Interviewer: What is the target, and where does the binder sit?

Designer: It is an HTH LytTR-type domain-containing protein from Butyricicoccus. The binder, a nanobody, covers a helix near its C-terminus and the neighboring loops. All structures and binding effects here are predicted, not measured.

Interviewer: The target sequence is: MLPSNENLPPHLRIISKRARLEIPVSEIHFIEVFDWKCIVHCNAGVQHETNMPLKDIQNRLPSGQFIRCNRSFLVNLDHVSSVEKDALITDGGASVPISIRSRPEVRRICADYFWQKADIT

The starting nanobody is: QVQLVESGGGLVQAGGSLRLSCTASGYNYTIKAMAWYRQAPGKERELVAAIIANVDIFYADSVKGRFTISRDNTKNTVSLQMDSLKPEDTAVYYCNALMGNTVTGEYENFWGQGTQVTVSS

Numbering is sequential along each chain. The first mutant changes binder Ile52 to Val, Phe58 to Trp and Tyr107 to Phe. Is it a gain-of-binding variant?

Designer: Ile52 touches target Ala111, Phe114 and Trp115, Phe58 meets Trp115, and Tyr107 lies against Phe114 and Lys117 while hydrogen-bonding to Asp78. The mutant gains predicted binding and becomes the incumbent, the design that later mutations build on. Val52 and Trp58 keep the same partners, while Phe107 loses the hydrogen bond and adds target Tyr113. Better hydrophobic fit may explain it, but no single mutation can take the credit.

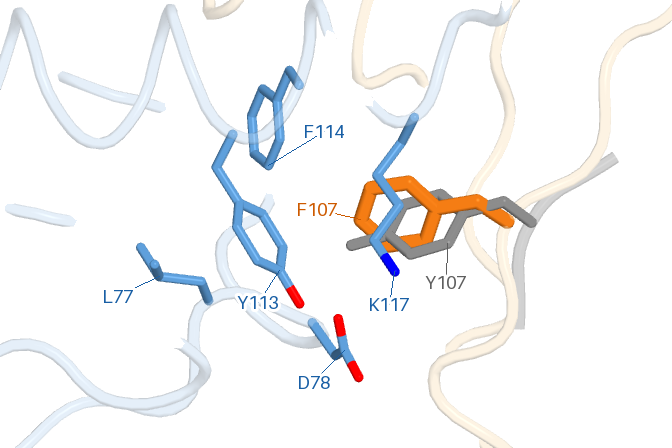
Tyr107 to Phe, with the old side chain gray, the new one orange, and target residues including Asp78 and Tyr113 blue. These views use one predicted model apiece and draw its polar contacts as dashes; only those that persist from model to model count as bonds in the text.

Interviewer: In CDR3, Thr102 touches target Asp91 and hydrogen-bonds through its backbone to His79, while Gly105 grazes Ser26, Asp78 and His79. Is binding preserved with Thr102 to Tyr and Gly105 to Pro?

Designer: No, predicted binding is greatly reduced. Tyr102 reaches target His29 and Gly92, and Pro105 presses closer, but the His79 bond disappears. The loop may not accommodate the bulk or stiffness.

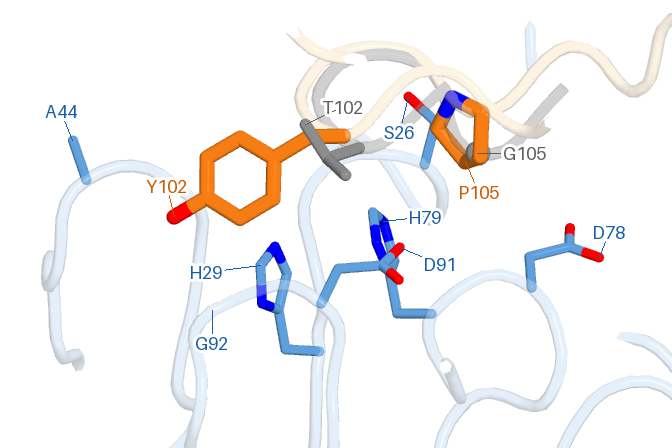
Thr102 to Tyr and Gly105 to Pro, near target Ser26, His29, His79 and Asp91.

Interviewer: Binder Ala53 touches target Val83 and Phe114, and Asn109 hydrogen-bonds to the backbone of target Ala118. Would Ala53 to Ser with Asn109 to Met be preferred over the incumbent?

Designer: No, neither design is predicted to bind better. Ser53 only brushes the target, and Met109 touches Ala118 without the bond. The contacts don't explain why this costs so little.

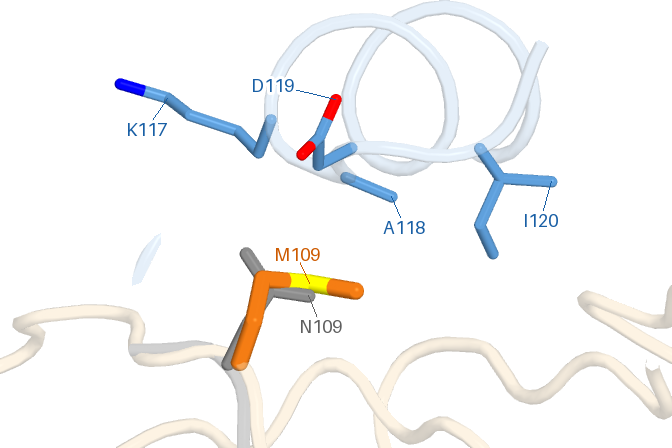
Asn109 to Met, near target Lys117, Ala118 and Ile120.

Interviewer: Ala33, in CDR1, makes no lasting contact. Should Ala33 to Ile count as a gain?

Designer: Yes, it gains binding in the model and becomes the incumbent. Ile33 reaches target Phe114 and Trp115, probably filling a hydrophobic gap beside those rings, although binder Asp56 and Asn109 lose contacts.

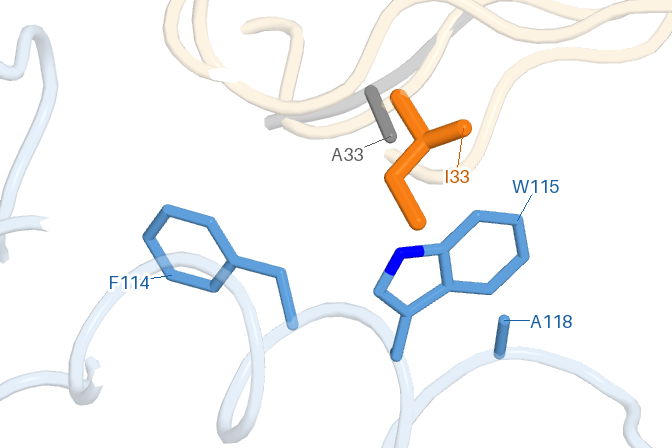
Ala33 to Ile, near target Phe114, Trp115 and Ala118.

Interviewer: In CDR3, Leu98 rests on target Lys117 and Ala118, and Asn109 now only skims Ala118. Does binding survive Leu98 to Phe with Asn109 to His?

Designer: It is predicted to improve, so both carry forward. Phe98 keeps the same partners, while His109 lies against Ala118 and hydrogen-bonds to its backbone. The rings may cover this end of the helix better, though their contributions aren't separated.

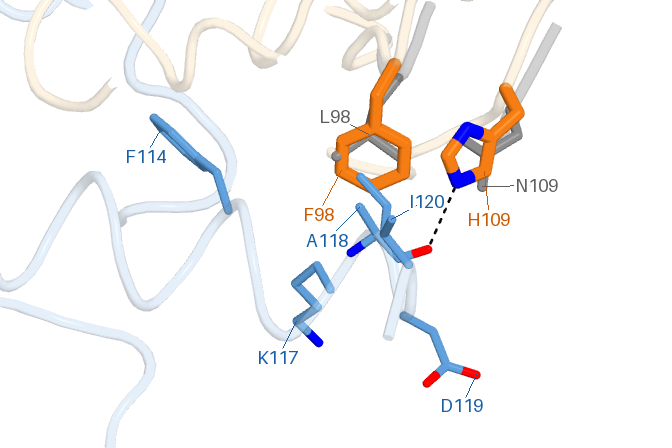
Leu98 to Phe and Asn109 to His, near target Lys117 and Ala118.

Interviewer: Binder Gly105 just brushes target Asp78 and His79. Would Gly105 to Tyr be preferred?

Designer: No, the incumbent is expected to bind far better. Tyr105 touches target Ser26, Glu27 and His79 and hydrogen-bonds to Asn43. However, the backbone bonds from binder Thr102 to His79 and Val103 to Asn43 vanish, suggesting that the large ring displaces the loop.

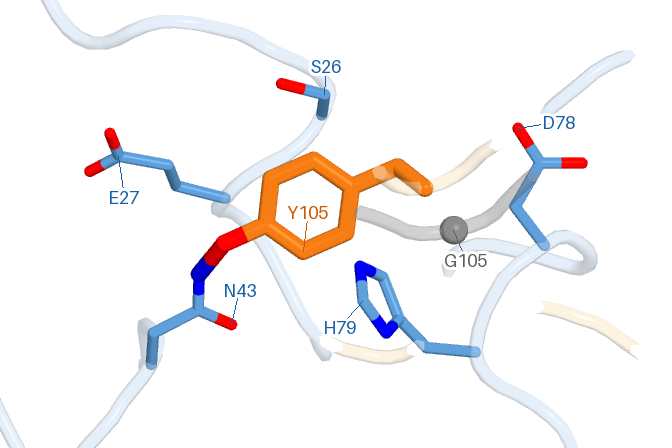
Gly105 to Tyr, near target Ser26, Glu27, Asn43 and His79.

Interviewer: Val55, in CDR2, sits against target Val83, Arg107 and Ala111. Is Val55 to Ile a gain-of-binding mutation?

Designer: No, the computed effect is neutral, so valine stays. Isoleucine meets the same residues, and its extra carbon apparently adds little.

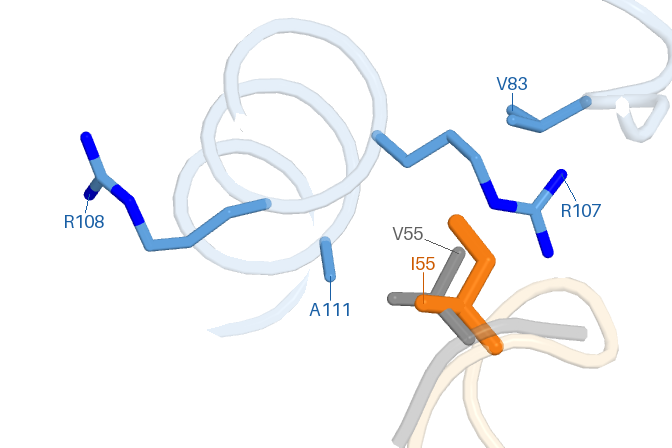
Val55 to Ile, near target Val83, Arg107 and Ala111.

Interviewer: Binder Phe98 touches target Lys117 and Ala118, and Phe107 touches Asp78, Tyr113, Phe114 and Lys117. Is binding preserved on reverting Phe98 to Leu and Phe107 to Tyr?

Designer: No, it's predicted to fall. Leu98 keeps its partners, while Tyr107 regains the Asp78 hydrogen bond but leaves Tyr113 and Phe114. Aromatic packing may be worth more than that bond, though either reversion could be responsible.

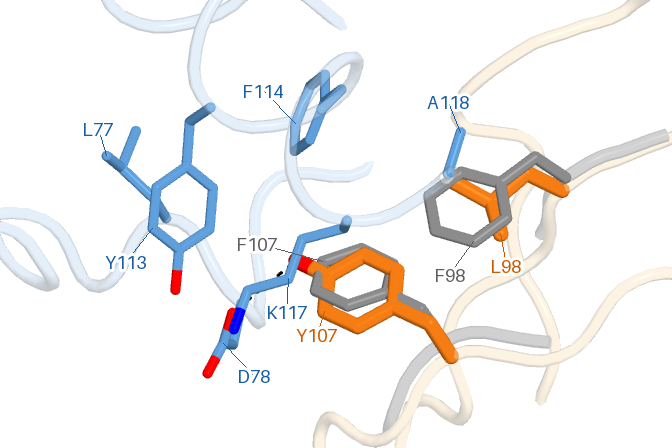
Phe107 to Tyr and Phe98 to Leu, near target Asp78, Tyr113, Phe114 and Lys117.

Interviewer: Take Phe98 to His, at that same helix end, with Thr102 to Phe, where threonine holds target His79 and Asp91. Would this mutant be preferred?

Designer: No, the predictions strongly favor the incumbent. His98 trades target Lys117 for Ile120, Phe102 loses the His79 bond, and binder His109 lets go of Ala118. A more polar ring at 98 and a bulkier residue at 102 could each unsettle CDR3.

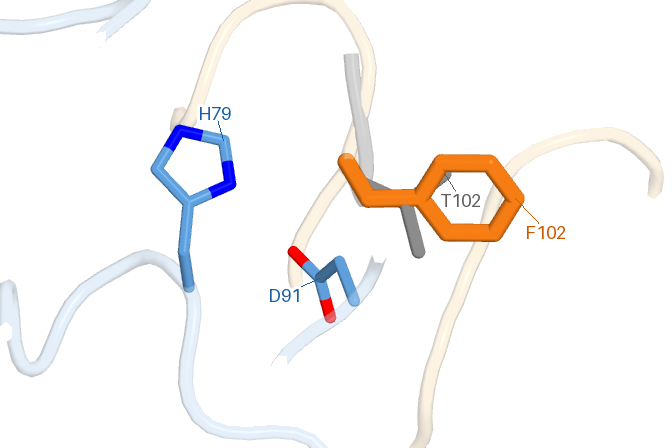
Thr102 to Phe, near target His79 and Asp91.

Interviewer: Binder Val55 and Phe98 both lean on the helix, and Gly105 grazes the target loop at His79. Do Val55 to His, Phe98 to Tyr and Gly105 to Glu together gain binding?

Designer: No, the modelled loss is large. His55 and Tyr98 hydrogen-bond to the target backbone at Arg107 and Lys117, and Glu105 to Ser26 and Asn43. Yet binder Thr102 loses its His79 bond and Ala53 leaves Phe114. Replacing glycine is a plausible cause, but it isn't isolated here.

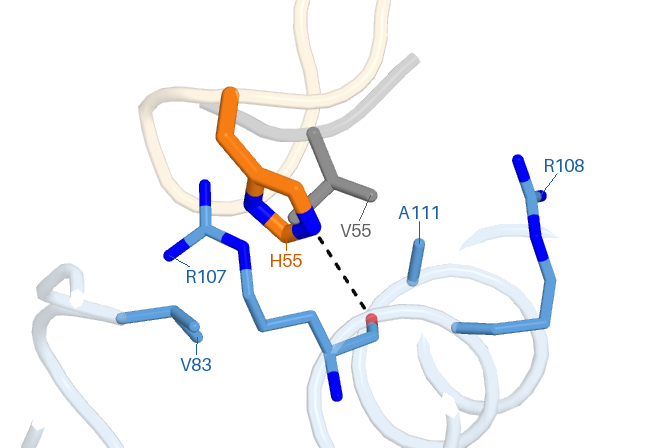
Val55 to His, near target Val83, Arg107 and Ala111.

Interviewer: Binder Asn101 and Gly105 lightly touch target His79 and its surroundings, and the Val103 backbone bonds to target Asn43. Is binding preserved with Asn101 to Ser, Val103 to Tyr and Gly105 to Phe?

Designer: No, predicted binding drops sharply. Phe105 meets target Ser26, Glu27, Asn43 and His79, but Ser101 and Tyr103 have no stable contact. Again, bulk at 105 may push its neighbors away.

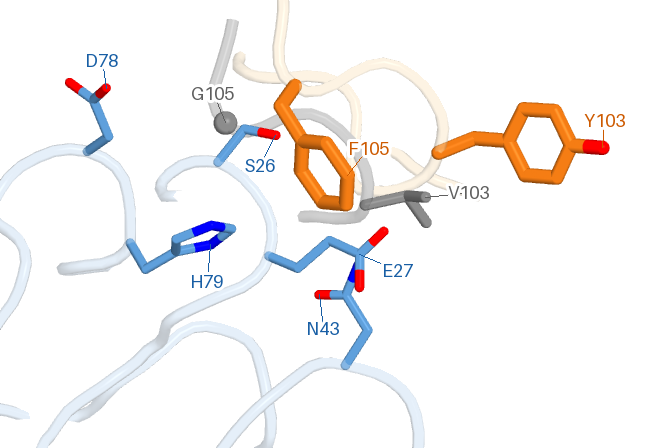
Gly105 to Phe and Val103 to Tyr, near target Ser26, Asn43 and His79.

Interviewer: In CDR1, Thr30 touches target Ser81, while Lys32 lies on Phe114 and bonds to the Val80 backbone. Would Thr30 to Asn with Lys32 to Ser be preferred?

Designer: No, the incumbent is predicted to bind better. Asn30 adds a hydrogen bond to target Asp91, but Ser32 loses the one to Val80, probably because it is too short.

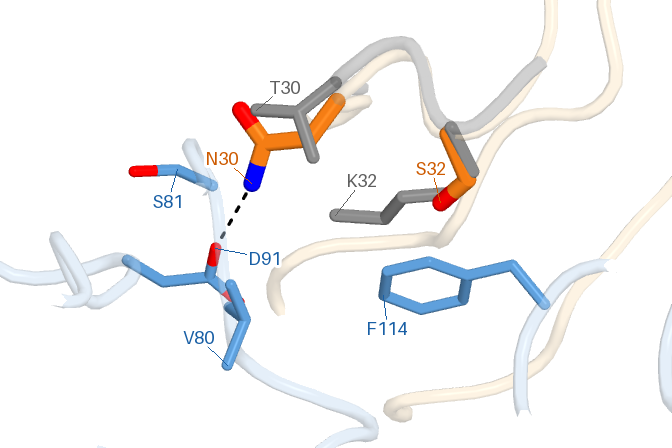
Thr30 to Asn and Lys32 to Ser, near target Val80, Ser81, Asp91 and Phe114.

Interviewer: Binder Ala53 nestles against target Val83 and Phe114, and Val103 holds Asn43 through its backbone. Is Ala53 to Val with Val103 to Ile a gain?

Designer: No, it loses computed binding. Both positions keep their partners, and binder Val52 and Asp56 even gain some, so the contacts don't explain the loss.

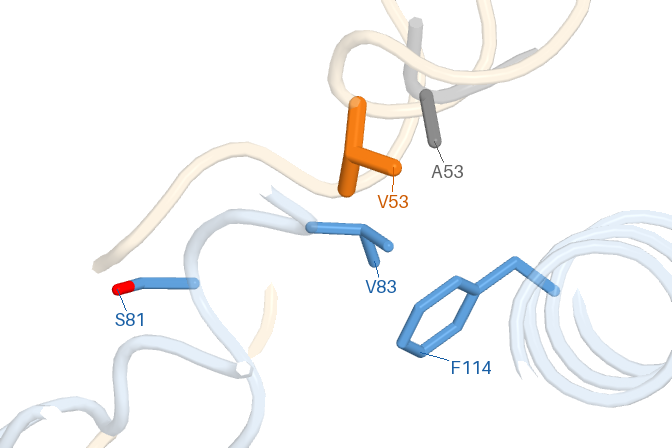
Ala53 to Val, near target Ser81, Val83 and Phe114.

Interviewer: At that same spot beside target Val83 and Phe114, does Ala53 to Leu preserve binding?

Designer: Yes, it's essentially preserved in the prediction, and alanine stays. Leu53 keeps Phe114 and shifts from Val83 to target Val80 and Ser81, apparently finding room. Binder Thr102 loses its His79 bond here too, so that loss need not be costly.

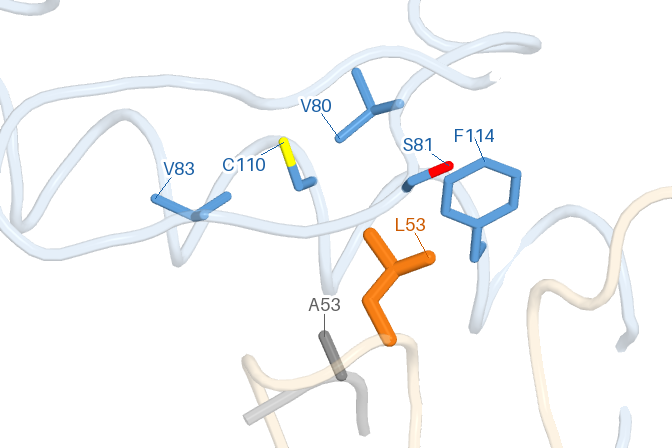
Ala53 to Leu, near target Val80, Ser81, Val83 and Phe114.

Interviewer: Would Val103 to Ile alone, at the backbone contact with target Asn43, be preferred?

Designer: No, neither is expected to bind better. The bond persists, as suits a backbone interaction. This points to Ala53 to Val as the likely liability in the earlier pair, perhaps because valine branches close to the backbone.

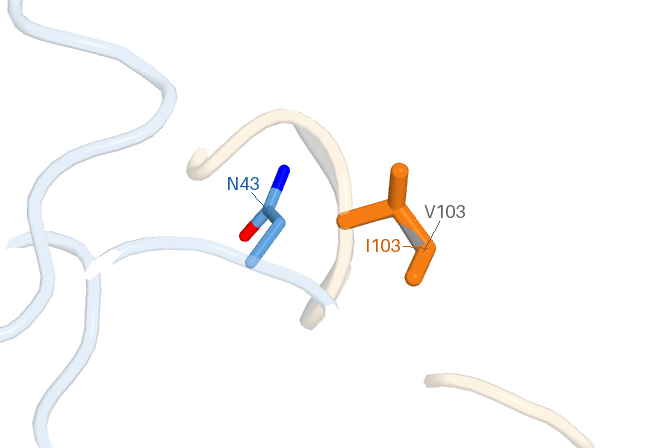
Val103 to Ile, near target Asn43.

Interviewer: Which design is best overall?

Designer: The incumbent, carrying Ala33 to Ile, Ile52 to Val, Phe58 to Trp, Leu98 to Phe, Tyr107 to Phe and Asn109 to His. It is predicted to bind far better than the start, with a confidently modelled interface.

Its sequence is: QVQLVESGGGLVQAGGSLRLSCTASGYNYTIKIMAWYRQAPGKERELVAAIVANVDIWYADSVKGRFTISRDNTKNTVSLQMDSLKPEDTAVYYCNAFMGNTVTGEFEHFWGQGTQVTVSS

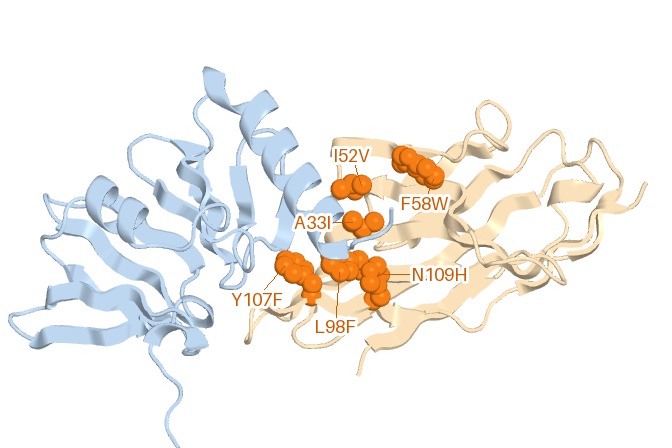
The final complex, with the target pale blue, the binder pale orange and the mutated side chains as orange spheres.

Interviewer: So what does this target want from a binder?

Designer: The predictions favor hydrophobic coverage of its helix from Ala111 to Ala118. Binder Ile33 helps on its own, while Val52, Trp58 and Phe107 are favored as a group, and Phe98 and His109 as a pair. Against the target loops, they favor keeping the long Lys32, the compact Thr102 and especially Gly105. Positions 55 and 103 accept valine or isoleucine, and alanine suffices at 53. They argue against valine at 53, aromatic rings at 102 and larger residues at 105, even when these add contacts.